# Nanobody variants against a ureidoglycine aminohydrolase cupin protein

The target is an (S)-ureidoglycine aminohydrolase cupin domain-containing protein from Pseudomonadota.

Target sequence: MSLLVTIDTNPSSEPKHSKCPPERLLEGDPSFKTWAQDASRGDTIKTGVWEATPGVNRSIKGETLEFCHIISGVIELTEEGQEPRIFRAGDSFVMKPGYVGTWKTIETVRKIYVVVS

Starting nanobody, numbered sequentially along the chain: EVQLVESGGGLVQPGGSLRLSCAASGFRVSANTMGWFRQAPGQEREFVALIASDEGYTDYSDSAKGRFTISRDNAKNTVYLQMNSLKPEDTGVYFCAADRWPDEFGEREGYDYWGQGTQVTVSS

Predicted complex (target, then binder):
């Protein structure tokens, strides 16, 4: 069994479809797609590909850390108490434990993410 | 290998209580959204309760709210469903399920892994 796992950033497999819970929805009716790529250490480290259509939702990390690399699309993230920031294809960022903010999808976004729980 | 093993089902009189357990292997219950579902013969499986991976958010079906409590013991890697004030309508096979790729809050659908179920029968 190989320990080197390829991440497919343009997957043809069927994603898991989901919607923003009402408690986190601020604007629009975004739809989410998740392509699971890898889960390690009993699922405490997850790597995947994710897409969202335009809309605005709350993003609350709690005790998780999330690394994101934007493959395509445009988002505007606003951390509570901070100015908004735009991220586009090629940009990367980390939302650390305790992060609370707004995730605004301006153009349908696709990202690679790593979540550490 | 991911496995979910339910236990604690049985025969109970109306008004009684049961505690179901779901022992997980292959992943940490704290890292995933865990849920309980039930199915009566000839009917579709229905949502009962969930506990989310982060902050311990819980959600319940209308029929479960106020009577059932979902919880987890991370040290034992086990999820529980405490069922009180049981009614004949609660009769069915109860399944533990895991959603390993949830959004921030848990959802009532989209569960990836399922146990084999444990029978609960409520009759006088």
């Amino acid at each position: 069994m190989s320990l080197l796992v390829t991440i497919d950033t343009n997957p043809s497999s069927e994603p898991k479809h989901s919607k923003c819970p009402p408690e986190r929805l601020l604007e629009g009716d975004p739809s989410f797609k998740t392509w699971a790529q890898d889960a390690s250490r009993g699922d405490t480290i997850k790597t995947g590909v994710w897409e969202a259509t335009p809309g605005v939702n709350r993003s609350i990390k709690g005790e998780t850390l999330e690394f994101c690399h934007i493959i395509s699309g445009v988002i505007e993230l606003t951390e509570e108490g901070q100015e908004p920031r735009i991220f586009r294809a090629g940009d990367s960022f980390v939302m650390k434990p305790g992060y609370v903010g707004t995730w605004k999808t301006i153009e349908t976004v696709r990202k690679i993410y790593v979540v550490v729980s | 290998e991911v496995q979910l093993v339910e236990s604690g089902g049985g025969l109970v009189q109306p008004g009684g209580s049961l505690r179901l357990s779901c022992a997980a292997s292959g992943f940490r219950v704290s890292a995933n959204t865990m849920g309980w579902f039930r199915q009566a013969p000839g009917q579709e499986r229905e949502f009962v309760a969930l506990i989310a991976s982060d902050e311990g958010y819980t959600d319940y079906s209308d029929s479960a709210k106020g009577r059932f409590t979902i919880s987890r013991d991370n040290a034992k890697n086990t999820v529980y469903l405490q069922m009180n004030s049981l009614k004949p309508e609660d009769t069915g096979v109860y399944f533990c399920a895991a959603d390993r790729w949830p959004d921030e809050f848990g959802e009532r659908e989209g569960y990836d892994y399922w146990g084999q179920g444990t029978q609960v029968t409520v009759s006088s």

All structures and outcomes here are computed predictions, and no binding has been measured.

## Step 1: F27→S and D99→Y

The variant carrying F27→S in CDR1 and D99→Y in CDR3 is predicted to bind less tightly than the starting design, which remains the template, the best design so far. In the template, F27 rests against target D43, and D99 forms a salt bridge with target K16. The variant cannot be placed reliably on the target, and neither mutation can be blamed alone.

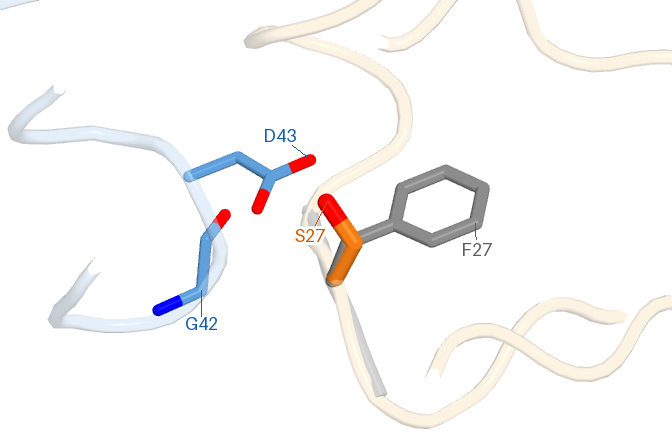
F27→S laid onto the template's pose, with the old side chain gray, the new one orange and target G42 and D43 blue. Dashes in these pictures mark polar contacts in a single prediction; the description keeps to bonds found in a majority of the models.

## Step 2: W101→Y

Grafting W101→Y onto the template's CDR3 improves its predicted grip on the target. Tryptophan lies against target A36, D38, A39 and K46, whereas tyrosine contacts K16 and A36. Binder P102 gains packing with target T34, K46 and Y113, although binder D103 loses its hydrogen bond to target S18. The smaller ring may let the loop settle better onto these strands. The mutation is kept.

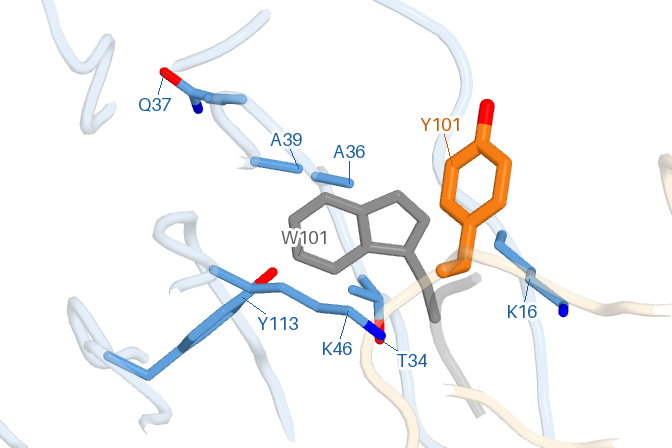
W101→Y, with target residues including K16, T34, A36 and K46.

## Step 3: S30→R

In terms of predicted binding, S30→R in CDR1 makes the binder superior to the template. Serine only grazes target S117, and arginine only grazes T44 and S117, so the direct contacts explain little. Elsewhere, binder R28 and E55 gain packing against target G42 and G62, respectively. R30 joins the template.

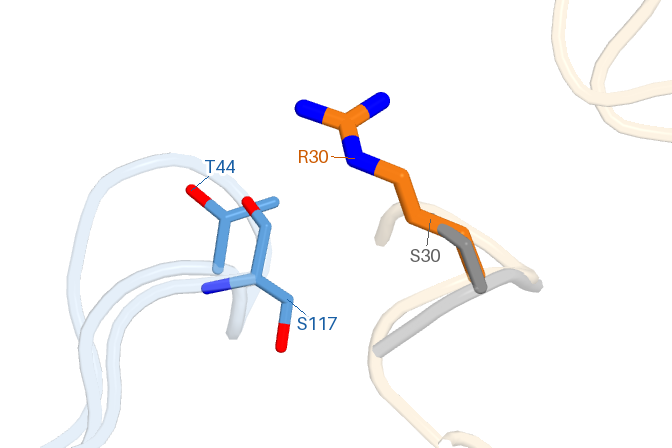
S30→R, with target T44 and S117.

## Step 4: N32→Y

The N32→Y variant is modelled as a much weaker binder than the template. In CDR1, asparagine hydrogen-bonds to target D43 and K46, while tyrosine retains only the D43 contacts. Binder F27 also leaves target D43, and binder R28 loses its backbone hydrogen bond with target G42. The bulky ring probably displaces the loop from a site suited to a small amide. N32 stays.

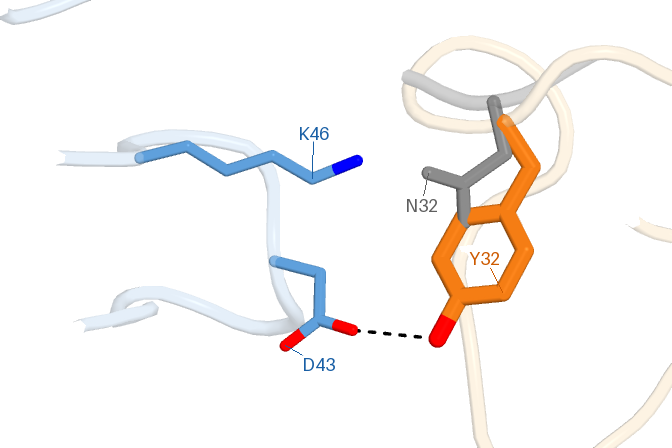
N32→Y, with target D43 and K46.

## Step 5: A31→M

With A31→M in CDR1, computed binding is sharply down against the template. Alanine nestles against target D43 and T44, and its backbone hydrogen-bonds to target K46. The variant has no dependable modelled position, so a lack of room for methionine is only an inference. The template keeps A31.

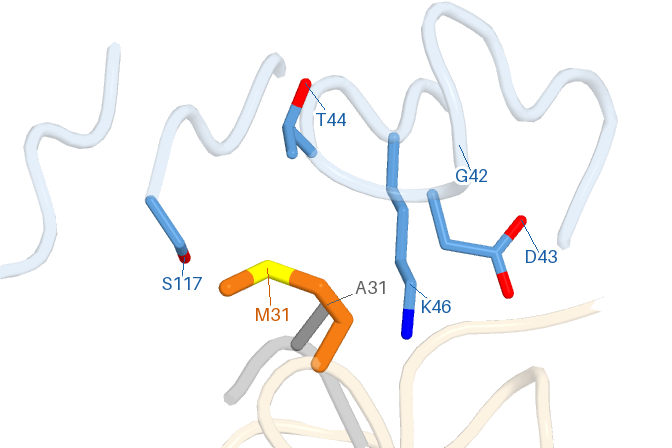
A31→M, with target G42, D43, T44, K46 and S117.

## Step 6: E104→S

For the E104→S variant, predicted affinity stays about level with the template. This CDR3 glutamate forms salt bridges with target R24 and K61 and contacts S59 and the I60 backbone, but lies near the like-charged E66. Serine makes no lasting contact. Binder D103 takes over both the K61 bridge and the proximity to E66, which may explain the even result. The mutation is not kept.

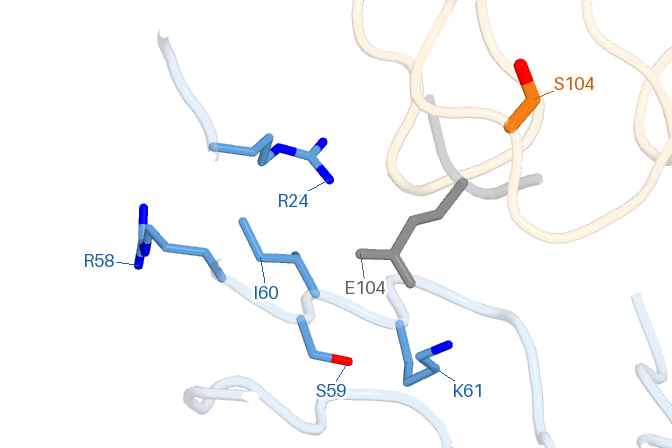
E104→S, with target R24, R58, S59, I60 and K61.

## Step 7: E55→L

The E55→L variant is expected to bind about as tightly as the template. In CDR2, glutamate touches target G62, and leucine reaches I60 as well. Binder D54 exchanges its salt bridge with target R24 for hydrogen bonds to target T64 and the E63 backbone. Gains and losses appear to cancel, and E55 stays.

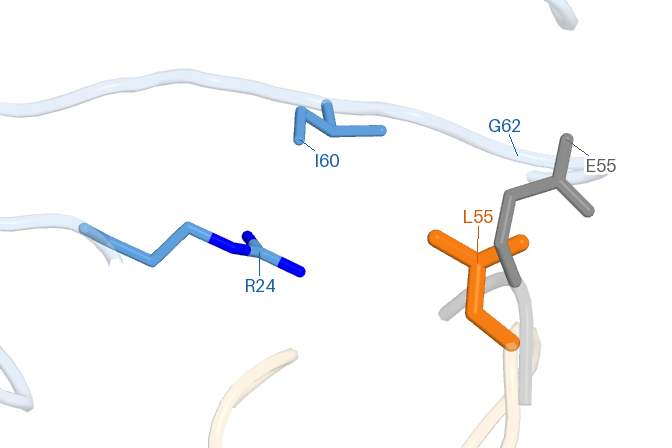
E55→L, with target R24, I60 and G62.

## Step 8: R100→L and P102→F

Grafting R100→L and P102→F onto the template's CDR3 loosens its modelled grip. Leucine preserves the backbone hydrogen bond to target K46 but cannot replace arginine's salt bridge with target D43. Proline contacts target T34, K46 and Y113, whereas phenylalanine lies against Y113 and V115. In CDR1, binder R28 leaves target G42 and pairs with D43. Neither mutation is carried forward.

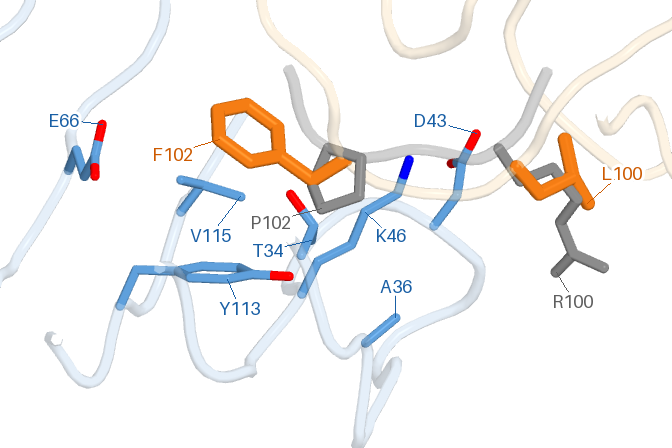
R100→L and P102→F, with target residues including D43, K46, Y113 and V115.

## Step 9: R100→L

In terms of predicted binding, R100→L alone makes the binder far inferior to the template. The salt bridge with target D43 and the backbone hydrogen bond to target K46 both disappear, leaving leucine just brushing K46. Binder R28 again shifts toward D43, and binder F27 loses its packing there. The milder loss in step 8 suggests that F102 partly compensates for L100. R100 stays.

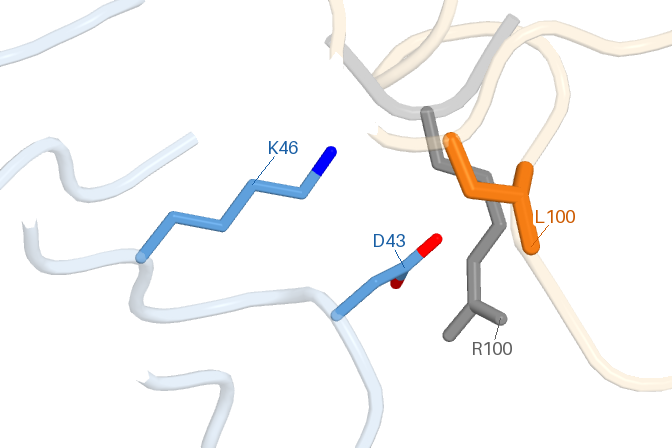
R100→L, with target D43 and K46.

## Step 10: P102→Y and D103→I

The variant with P102→Y and D103→I in CDR3 is predicted to be a stronger binder than the template. Tyrosine gives up proline's contacts with target T34 and K46, but lies against Y113 and V115 and hydrogen-bonds to K61 and E66. Isoleucine sits against target S18, which aspartate only skims. A ring with a polar tip and a less charged neighbour plausibly suit this mixed surface, though their contributions cannot be separated. Both enter the template.

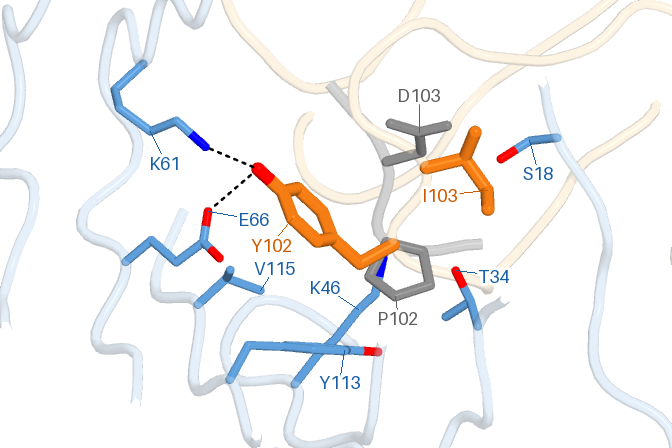
P102→Y and D103→I, with target residues including S18, K61, E66, Y113 and V115.

## Step 11: D99→G

With D99→G in CDR3, predicted binding is down against the template. Aspartate pairs with target K16, whereas glycine holds no stable contact, and binder R100 loses its backbone hydrogen bond to target K46. Losing the charge pair is a likely cause, consistent with step 1, and glycine may also slacken the loop. D99 is retained.

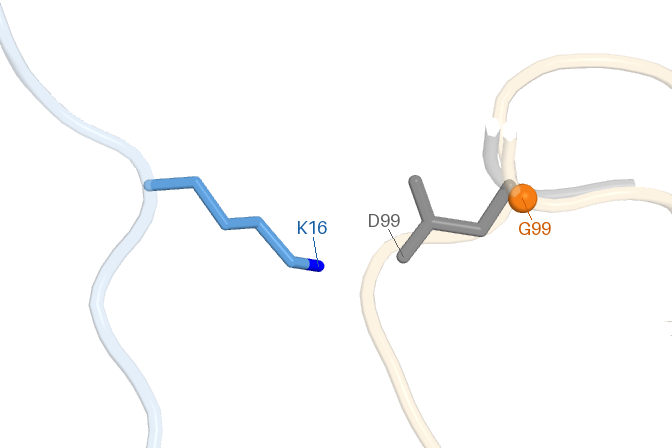
D99→G, with target K16.

## Step 12: R100→L in the Y102/I103 template

For the R100→L variant of the updated template, computed affinity falls. The backbone hydrogen bond to target K46 survives, but the salt bridge with target D43 is lost, and binder R28 again abandons its backbone pairing with target G42. These losses recur in every L100 variant, suggesting that arginine both engages D43 and helps keep CDR1 in place. The template is unchanged.

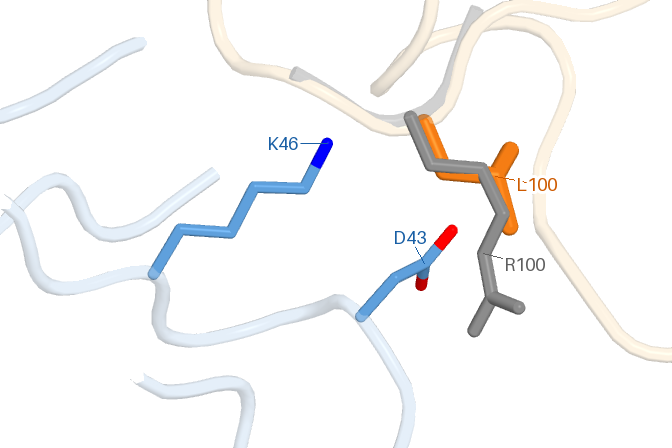
R100→L, with target D43 and K46.

## Step 13: Y101→E

The Y101→E variant is predicted to bind more tightly than the template. Glutamate keeps tyrosine's packing with target K16 and A36 but not T34. Next to it in CDR3, Y102 loses its hydrogen bond to target K61 and moves against target K16 and H17, bonding to the H17 backbone. An acid may suit the nearby lysine, but no salt bridge from E101 appears, so the benefit may come from a smaller side chain letting the loop repack. E101 is kept.

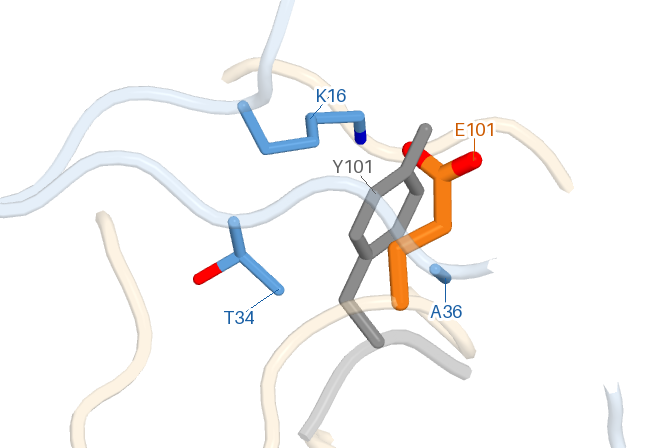
Y101→E, with target K16, T34 and A36.

## Step 14: R30→N

Grafting R30→N onto the template's CDR1 leaves its predicted grip essentially unchanged. Arginine lightly touches target T44 and S117, and asparagine only skims S117. The gain in step 3 therefore seems unlikely to depend on a positive charge. The template keeps R30.

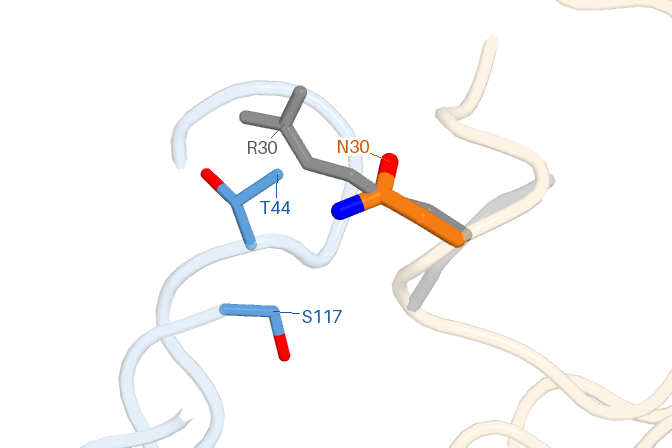
R30→N, with target T44 and S117.

## Step 15: E107→R

In terms of modelled binding, E107→R in CDR3 makes the binder inferior to the template. Glutamate rests on target S18 and hydrogen-bonds to the K19 backbone. Arginine retains S18 and bonds to the H17 backbone instead, but brings its positive charge against target K16. Binder Y102 also loses its contacts with K16 and H17. Repulsion and competition for that site probably both contribute, and E107 stays.

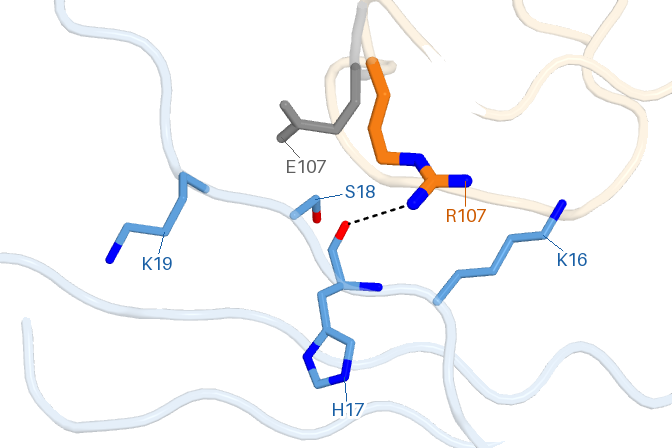
E107→R, with target K16, H17, S18 and K19.

## The design with S30→R, W101→E, P102→Y and D103→I

The best design overall carries these four mutations, reaching E101 by way of tyrosine, and is predicted to bind far better than the start, with a confidently modelled interface.

Final sequence: EVQLVESGGGLVQPGGSLRLSCAASGFRVRANTMGWFRQAPGQEREFVALIASDEGYTDYSDSAKGRFTISRDNAKNTVYLQMNSLKPEDTGVYFCAADREYIEFGEREGYDYWGQGTQVTVSS

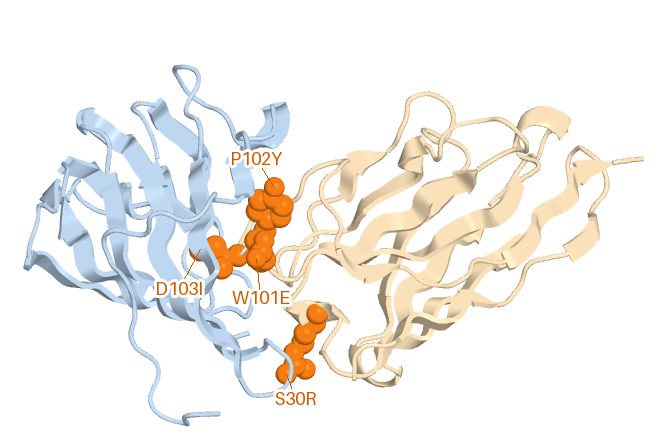
The whole final complex, with the target pale blue, the binder pale orange and side chains that differ from the start as orange spheres.

## What the predictions favor

The predictions favor a binder that meets two charged sites with opposite charges: binder R100 against target D43, and binder D99, accompanied by D112, against target K16. In CDR1, they favor a small residue at 31 and a compact hydrogen-bonding one at 32, fitted around target D43 and K46, with the backbone of binder R28 paired to target G42.

In CDR3, position 101 fares better as it shrinks from tryptophan to tyrosine to glutamate. Tyrosine at 102 and hydrophobic isoleucine at 103 are favored as a pair. In the final model, Y102 lies along target K16 to S18, while I103 covers target K46, W50, Y113 and V115. Binder F105, never varied, rests on target C20, P21, R24 and F32.

Binder positions 30, 55 and 104 appear more tolerant, accepting asparagine, leucine and serine, respectively. The predictions argue against bulk at 31 or 32, removing the charge at 99 or 100, and placing a positive side chain at 107 beside target K16.